# Fitting an antibody Fv to the helices and loop of a DUF1844 protein

This site asks a binder to cover greasy helical surface without stranding the amides and charges scattered through it, and to meet a neighbouring loop with exposed backbone. The target is a DUF1844 domain-containing protein from Verrucomicrobiaceae, or possibly one domain of it. Nothing here is measured by experiment: the structures and the effects on binding are all computational predictions.

Target sequence: MMDNDPRFADFVILQAQNAGMFLGQVPNPVSGQPEIRIEAARSVLDSLEMLENKTTGNRTPEEDKLLQTALLNLRSLYSEVEARKPPGES

Starting Fv: VH: QVQLVQSGAELKKPGASVKLSCKASGYTFTHYDMSWVKQATGQGLEWIGEIDPKDGETYYNEKFKGRATLTADKSTSTAYMELRSLRSEDSAVYFCARLNEIILTAIWGTGTTVTVSS VL: DIQMTQSPSSLSASVGDRVTITCKASDHIGRLLAWYQQKPGQAPRLLISGINNLQTGVPSRFSGSGTGKDYTLTISSLQPEDFATYYCQQFRRYPRTFGGGTKVEIK

Folding the sequences together gives this model.
């Protein structure tokens, strides 16, 4: 029987919160303004997707719920931010 | 704009039930849990429970389990809280809130005042 | 259940004072914490998520810190608009409990 590993949860939360910051949910600490870093957010999302693939069959139900919720929430936020990108910016 | 619009004030007698609504807009309703929070006059915030609108999965504070029922209607993007067997200590403002520690957001409804008096 | 013991329950302070509010969790909650401000007749407002992620529009005089089970919210130079009640909330376990609140009043 697998036990929860708090370090898994802490890692997932840390990465998700970093992606949220890159998606403009909190101000950039240097500028004091939200700064969208879509490529950085994509990179964090890719890393969590890799974690999902590499841990298949090795997550407790609680760990799986956390990871799946993080991916759902980040994908949703990413899509919303990407859709608001002005035409002509790249 | 993400908004949570709550139903209007309720005046109820002891023993009655109340069903409060929370209409969500500006985001995909099924992607985020919805929480309900009680605040009696001059008191702190008390978490009642939350619902995952995607599948209806619920979590309750044991204090409210058996009297509170959380539901969600995906077709109208509306969350509901029903509270049964009302007592005077149920007089409070009830908030719905989209509280998300993962993406670092909180969206609060404006609250619904429930008054229970004989 | 994880209890969040918030202190003080109230305090009086003058404009310009440094104010510190603490929440103590009965078990380790890591980064799964939020701080809210609430003014009378209003819904709570998220100030800080995680340990020290200030929300958009929150002045830099607000800061958070924490280690283990002990978390603080600090207002470095209290302003007139900061007179409010402050709450912490943990997201580690269900139920997602709040602290009892700290009412900050003008001296």
């Amino acid at each position: 029987m697998m036990d929860n590993d708090p370090r898994f949860a802490d890692f997932v939360i840390l990465q998700a919160q970093n992606a949220g910051m890159f998606l403009g949910q909190v101000p950039n600490p240097v500028s004091g303004q939200p700064e969208i870093r879509i490529e950085a957010a994509r990179s964090v999302l890719d890393s969590l997707e890799m974690l999902e693939n590499k841990t298949t069959g090795n997550r407790t139900p609680e760990e799986d719920k956390l990871l799946q919720t993080a991916l759902l929430n980040l994908r949703s936020l990413y899509s919303e931010v990407e859709a608001r990108k002005p035409p002509g910016e790249s | 704009q993400v908004q949570l619009v709550q139903s209007g004030a309720e005046l109820k007698k002891p023993g009655a039930s109340v069903k409060l609504s929370c209409k969500a807009s500006g985001y995909t309703f099924t992607h985020y849990d919805m929480s309900w929070v009680k605040q009696a006059t001059g008191q702190g915030l008390e978490w009642i429970g939350e619902i995952d609108p995607k599948d209806g999965e619920t979590y309750y504070n044991e204090k409210f389990k058996g009297r509170a029922t959380l539901t969600a209607d995906k077709s109208t993007s509306t969350a509901y809280m029903e509270l049964r067997s009302l007592r005077s200590e149920d007089s409070a403002v009830y908030f719905c809130a989209r509280l998300n520690e993962i993406i670092l957001t909180a969206i609060w409804g404006t609250g619904t005042t429930v008054t229970v008096s004989s | 259940d994880i209890q969040m013991t918030q202190s003080p329950s109230s305090l009086s302070a003058s404009v310009g004072d440094r104010v510190t509010i603490t929440c103590k969790a009965s078990d380790h909650i890591g980064r799964l914490l939020a701080w809210y401000q609430q003014k009378p007749g209003q819904a709570p407002r998220l100030l800080i998520s995680g340990i020290n992620n200030l929300q958009t529009g929150v002045p830099s005089r607000f800061s958070g810190s924490g280690t283990g089970k002990d978390y603080t919210l600090t207002i470095s130079s209290l302003q007139p608009e900061d007179f409010a009640t402050y709450y912490c909330q943990q997201f580690r376990r269900y139920p997602r409990t709040f602290g009892g609140g700290t009412k900050v009043e003008i001296k």

Heavy and light chain residues carry H: and L: and are numbered sequentially along each chain; unprefixed residues belong to the target. Each step edits the parent, the best design so far, and is compared with it.

## CDR-H3, CDR-H1 and the helical face

Step 1 is H:L104R, replacing a CDR-H3 leucine that rests against Q17 and V26. Predicted binding is essentially unchanged, and the starting design remains the parent. Arginine keeps Q17 but leaves V26, while H:I103 loses N73 and H:T105 loses Q25. Its long aliphatic stem may partly stand in for leucine.

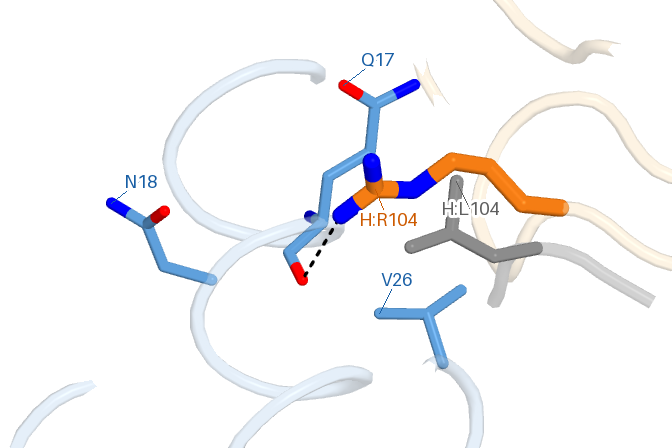
H:L104R with Q17, N18 and V26; in the close-ups, the old side chain is gray, the new one orange and the target blue. Here and below, any dashes link polar atoms that lie close in one sampled model; some don't hold up in repeat predictions, and the text doesn't count them.

Step 2 combines H:Y32S + L:L32F. The CDR-H1 tyrosine lies against N73, and the CDR-L1 leucine against I13. Computed binding goes down sharply. The complex cannot be modelled reliably, so either the lost ring or the added bulk could be responsible.

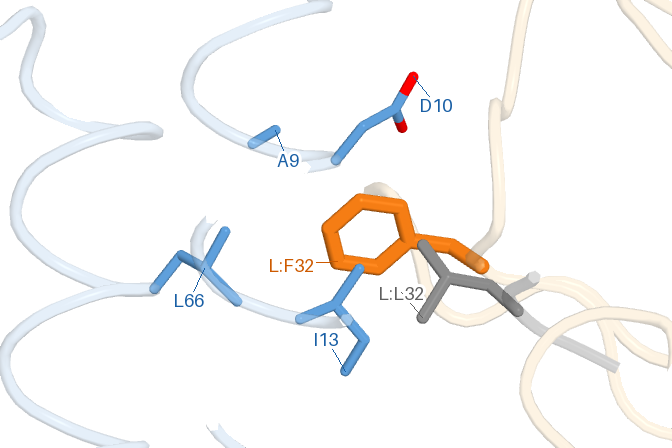
L:L32F with target A9, D10, I13 and L66.

In step 3, H:Y32L alone replaces the ring beside N73. Predicted binding is greatly reduced, again without a trustworthy placement. Hydrophobicity alone seems insufficient here, perhaps because a branched side chain cannot offer an amide the flat face that tyrosine does.

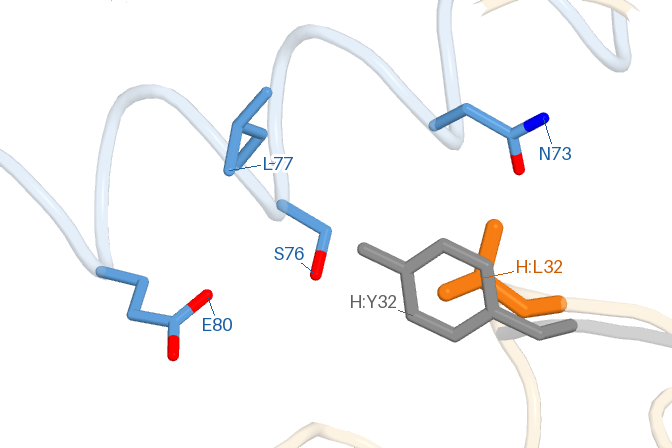
H:Y32L with N73, S76, L77 and E80.

Step 4, H:Y32N, puts an amide at the same contact with N73. Computed binding goes down, and the docking is uncertain. Asparagine can hydrogen-bond, but probably lacks the reach and surface of tyrosine.

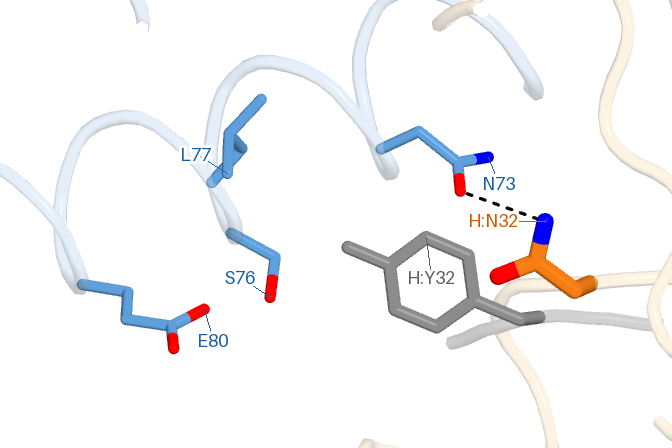
H:Y32N with N73, S76, L77 and E80.

## Around K65, Q17 and the rim

Step 5 pairs H:Y27R + L:T56D. The tyrosine only grazes E80, while the CDR-L2 threonine touches P34 in the target loop. Predicted binding is reduced, and no dependable model results. A carboxylate may suit a proline surface poorly, or the tyrosine may support CDR-H1; the pairing leaves this open.

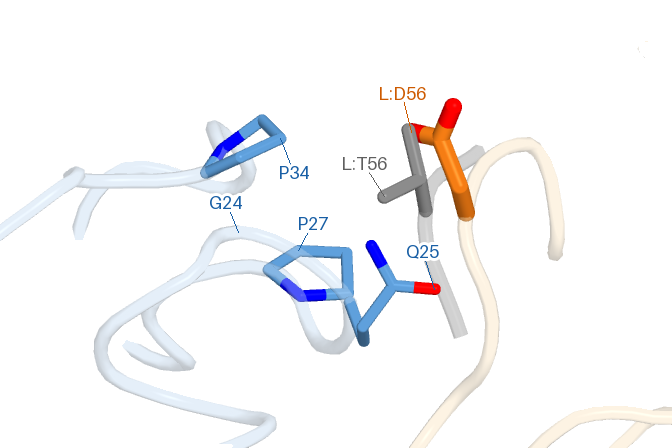
L:T56D with G24, Q25, P27 and P34.

Step 6 is H:D52I + L:L54F. The CDR-H2 aspartate forms a salt bridge with K65, and the leucine sits at the fringe of V26 and P27. Computed binding goes down. Isoleucine hardly reaches K65, the H:E57 bridge to that lysine also disappears, and phenylalanine stays peripheral. Lost charge pairing may contribute, but neither edit is isolated.

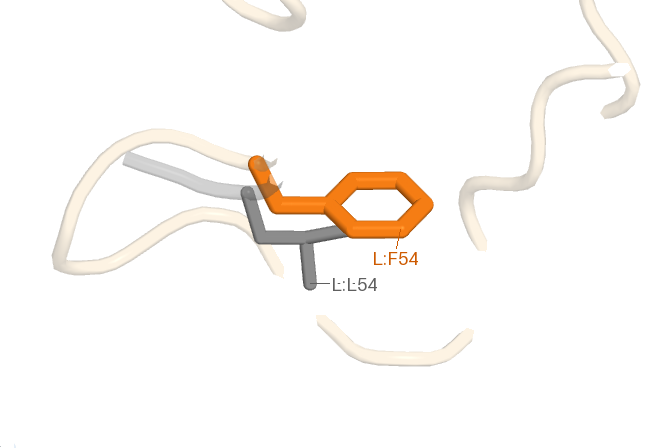
L:L54F, with no target residue near enough to draw.

Step 7 makes H:H31N + H:L104F. The histidine touches L72 and S76 and hydrogen-bonds to S76 and, through backbone, to N73; the leucine touches Q17 and V26. Predicted binding holds steady. Asparagine retains L72 and the N73 bond but gives up S76, phenylalanine keeps the leucine's partners, and H:T105 loses Q25. The S76 contact appears dispensable in this combination.

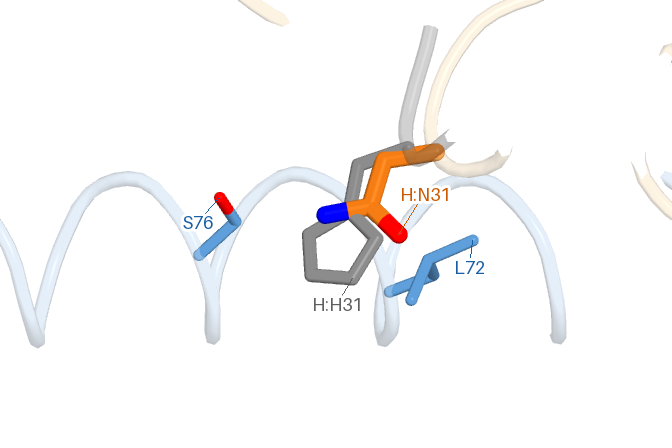
H:H31N with L72 and S76.

In step 8, H:L104R + L:R92Q replaces the leucine on Q17 and V26 and the CDR-L3 arginine paired with D10. Computed binding stays about level. H:R104 touches both partners and bonds to the Q17 backbone, while glutamine only skims A9 and E62. H:D33 takes over from H:E57 at K65, H:E101 loses its Q17 bond, and H:I102 leaves T69. Gains and losses may cancel.

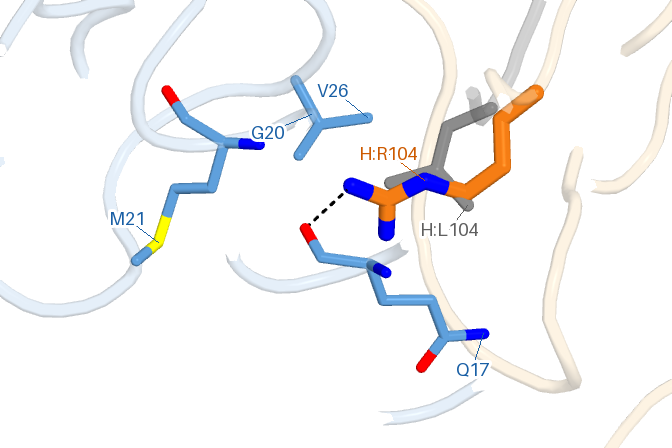
H:L104R with Q17, G20, M21 and V26.

Step 9, H:D52Y, exchanges the aspartate bridging to K65 for an aromatic ring. Predicted binding is reduced, and the binder's position becomes doubtful. Tyrosine removes the charge and adds bulk, and either could unsettle this corner.

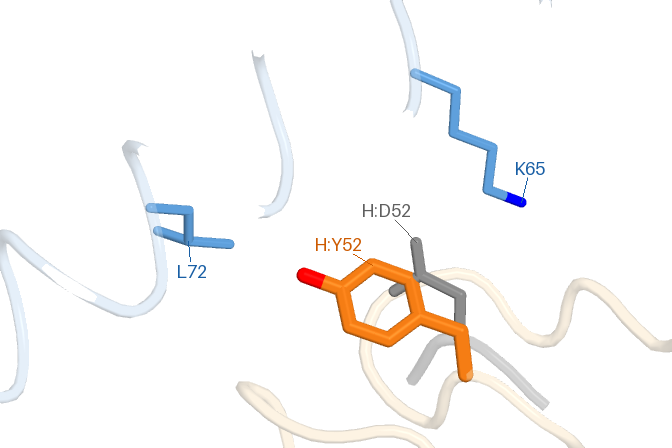
H:D52Y with K65 and L72.

Step 10 joins H:Y32F + L:R31P. The tyrosine meets N73; the arginine lies along L14 and hydrogen-bonds to Q17. Computed binding goes down, with no reliable geometry to inspect. The tyrosine hydroxyl might matter, but proline removes a hydrogen-bond donor and constrains CDR-L1, so phenylalanine cannot be judged separately.

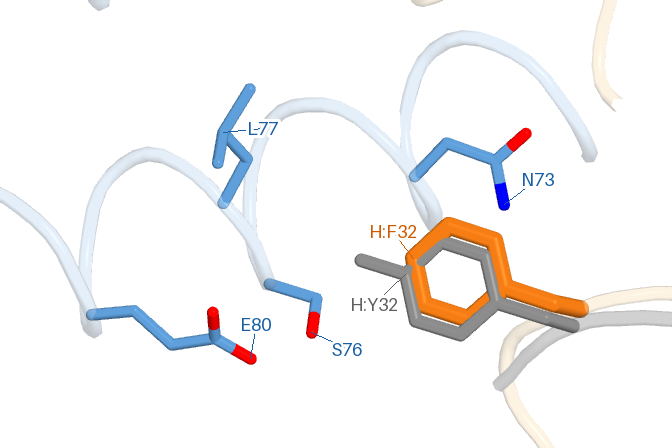
H:Y32F with N73, S76, L77 and E80.

Step 11 is H:M34I + H:I103L. The methionine has no consistent target contact, whereas the isoleucine nestles among N73, L74 and L77. Predicted binding is much the same. H:I34 remains out of contact, and H:L103 keeps N73 and L74 but not L77, suggesting that this patch accepts either aliphatic shape.

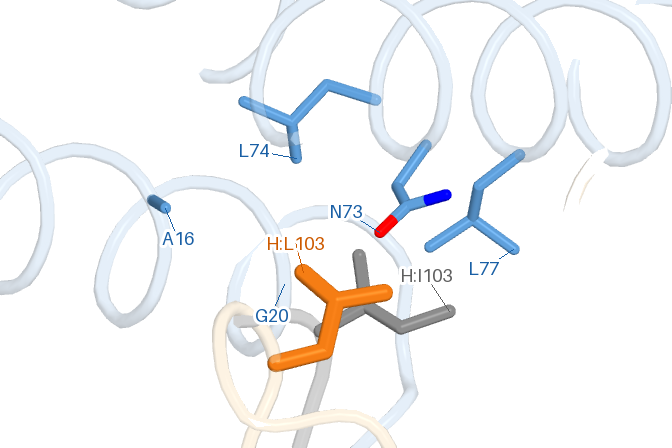
H:I103L with A16, G20, N73, L74 and L77.

With H:D52V + L:L54M, step 12 changes the aspartate paired with K65 and the leucine near V26 and P27. Computed binding scarcely moves. Both new residues make only marginal contact, and H:E57 loses its bridge, but H:Y59 now leans on K65. That may compensate: the salt bridges seem replaceable, and their loss alone does not explain step 6.

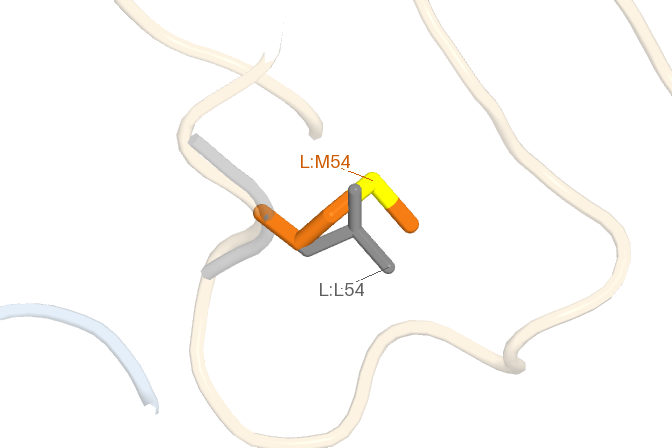
L:L54M, with no target residue within drawing range.

## CDR-L2, CDR-H3 and the surface from Q17 to P34

Step 13 tries L:L54R, at the leucine that just brushes V26 and P27. Predicted binding is about unchanged. Arginine is equally remote, which probably explains why the added charge matters so little.

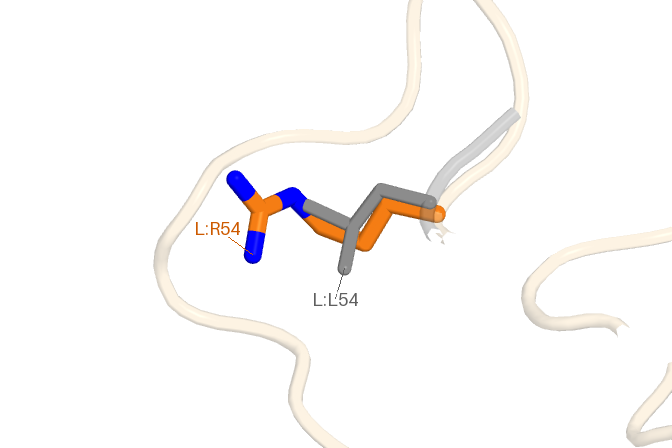
L:L54R, with no target residue close enough to appear.

Step 14 combines H:M34I + L:N53L. The methionine makes no steady contact, and the asparagine lies against V26. Predicted binding is improved, and this design becomes the parent. L:L53 still meets V26, H:I34 stays off the target, and H:T105 loses Q25. Leucine plausibly suits a valine neighbour better than an amide does. H:M34I also appeared in the neutral step 11, but neither edit is tested alone.

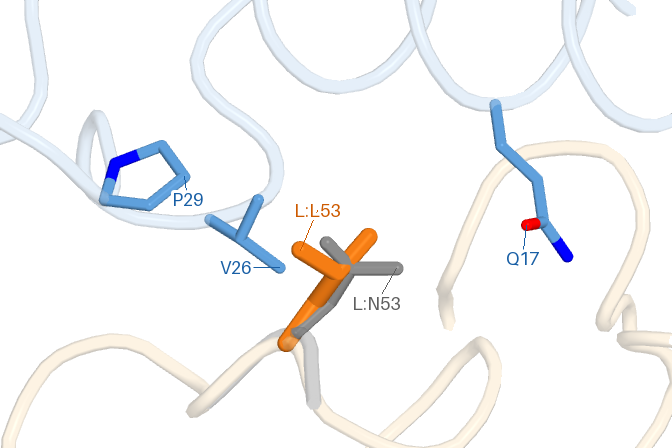
L:N53L with Q17, V26 and P29.

Step 15 is L:T56Y. In the new parent, the threonine only lightly touches P27 and P34. Computed binding goes up by a large margin, and the edit is carried forward. Tyrosine spreads across G24, Q25, V26, P27 and P34 and hydrogen-bonds to the G24 backbone, while H:I103 gains a backbone bond to Q25. The ring likely fills space that threonine cannot reach, covering the prolines as its hydroxyl anchors to the main chain.

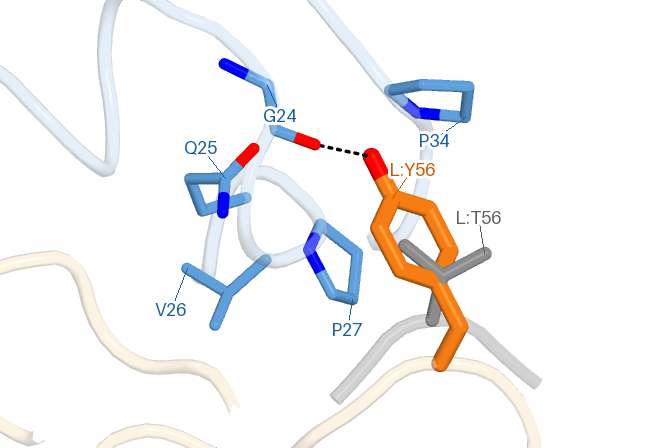
L:T56Y with G24, Q25, V26, P27 and P34.

In step 16, H:L104F enlarges a leucine that now touches Q17, G20 and V26. Predicted binding is reduced, so leucine stays. Phenylalanine adds M21 and Q25, but H:I102 loses I13, L:H28 its hydrogen bond to D10, and L:R31 its backbone bond to Q17. The ring may displace its neighbours in this parent, although it was tolerated alongside H:H31N in step 7.

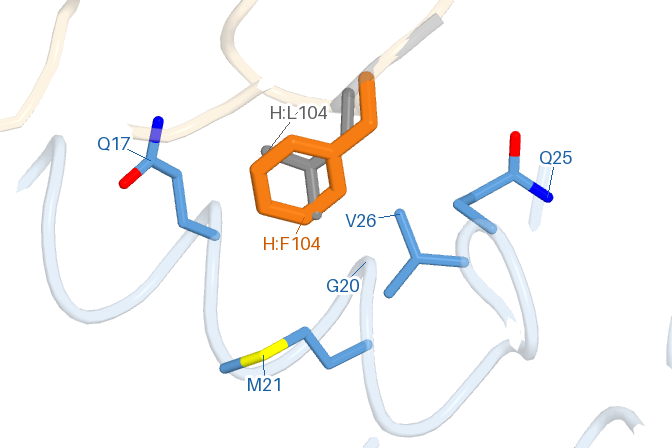
H:L104F with Q17, G20, M21, Q25 and V26.

Step 17 makes H:E101H + L:I29V. The glutamate has a backbone hydrogen bond with Q17; the isoleucine has no lasting target contact. Computed binding goes up, and both edits enter the parent. Histidine keeps the bond, and valine remains off the interface. H:I102 trades I13 for L66 and gains a backbone-to-backbone bond with Q17, while L:R92 swaps an E62 salt bridge for a bond to the P6 backbone. The benefit may come from subtly reseated loops, and cannot be assigned to either edit.

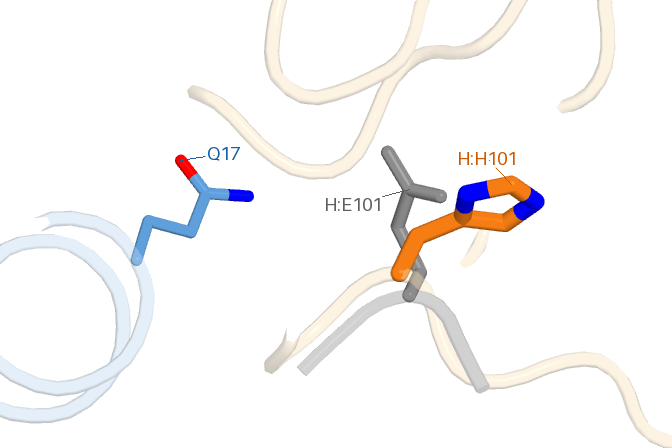
H:E101H with Q17.

Step 18 is H:I102L + L:L54I. The isoleucine touches L66 and A70 and shares that backbone bond with Q17, while the leucine skirts V26 and P27. Predicted binding is effectively unchanged, and the parent stands. H:L102 keeps those contacts and adds I13, A16 and T69; L:R92 also reaches I13, and L:I54 stays marginal. The contacts do not explain why wider coverage brings no gain.

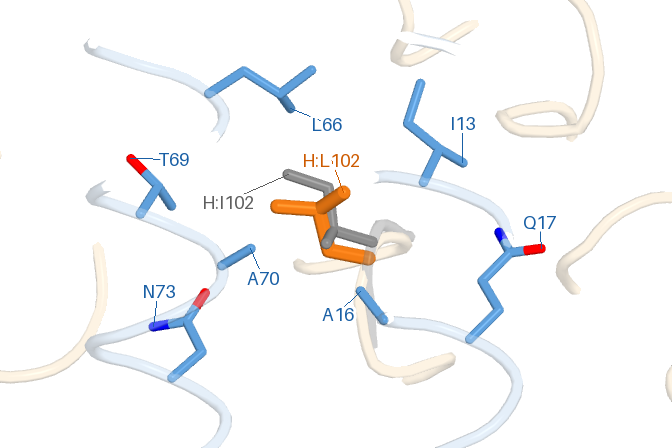
H:I102L with I13, A16, Q17, L66, T69, A70 and N73.

## The interface as a whole

The best design comes from step 17 and carries H:M34I + H:E101H + L:I29V + L:N53L + L:T56Y. Its predicted binding is greatly improved over the start, and its interface is modelled with confidence.

Final Fv: VH: QVQLVQSGAELKKPGASVKLSCKASGYTFTHYDISWVKQATGQGLEWIGEIDPKDGETYYNEKFKGRATLTADKSTSTAYMELRSLRSEDSAVYFCARLNHIILTAIWGTGTTVTVSS VL: DIQMTQSPSSLSASVGDRVTITCKASDHVGRLLAWYQQKPGQAPRLLISGINLLQYGVPSRFSGSGTGKDYTLTISSLQPEDFATYYCQQFRRYPRTFGGGTKVEIK

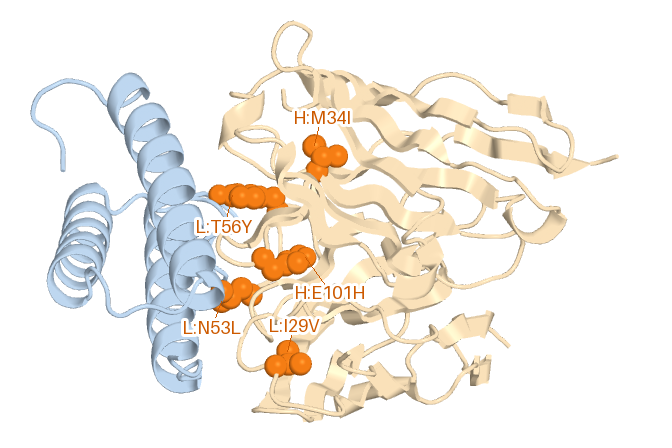
The whole final complex, with the target pale blue, the binder pale orange and side chains that differ from the start as orange spheres.

The predictions favor tyrosine at L:56, covering the loop prolines and bonding to the backbone of G24 and V26, and tyrosine at H:32 against N73. They favor aliphatic side chains at H:102 and H:103, over L66, A70 and L74, and leucine at H:104 beside Q17 and V26. Leucine at L:53, which ends up against M21, and histidine at H:101 are supported only as parts of paired edits.

Polar contacts frame this core: H:H31 and H:N100 bond to N73, the CDR-H3 backbone and L:R31 to Q17, and L:H28 and L:R92 to D10. Acids at H:52 and H:57 suit K65, though they are not indispensable, and L:54 offers little leverage. The predictions argue against replacing H:Y32, against tyrosine at H:52, and against phenylalanine at H:104 once the loop is engaged. Added contacts are worth little if they cost existing ones elsewhere.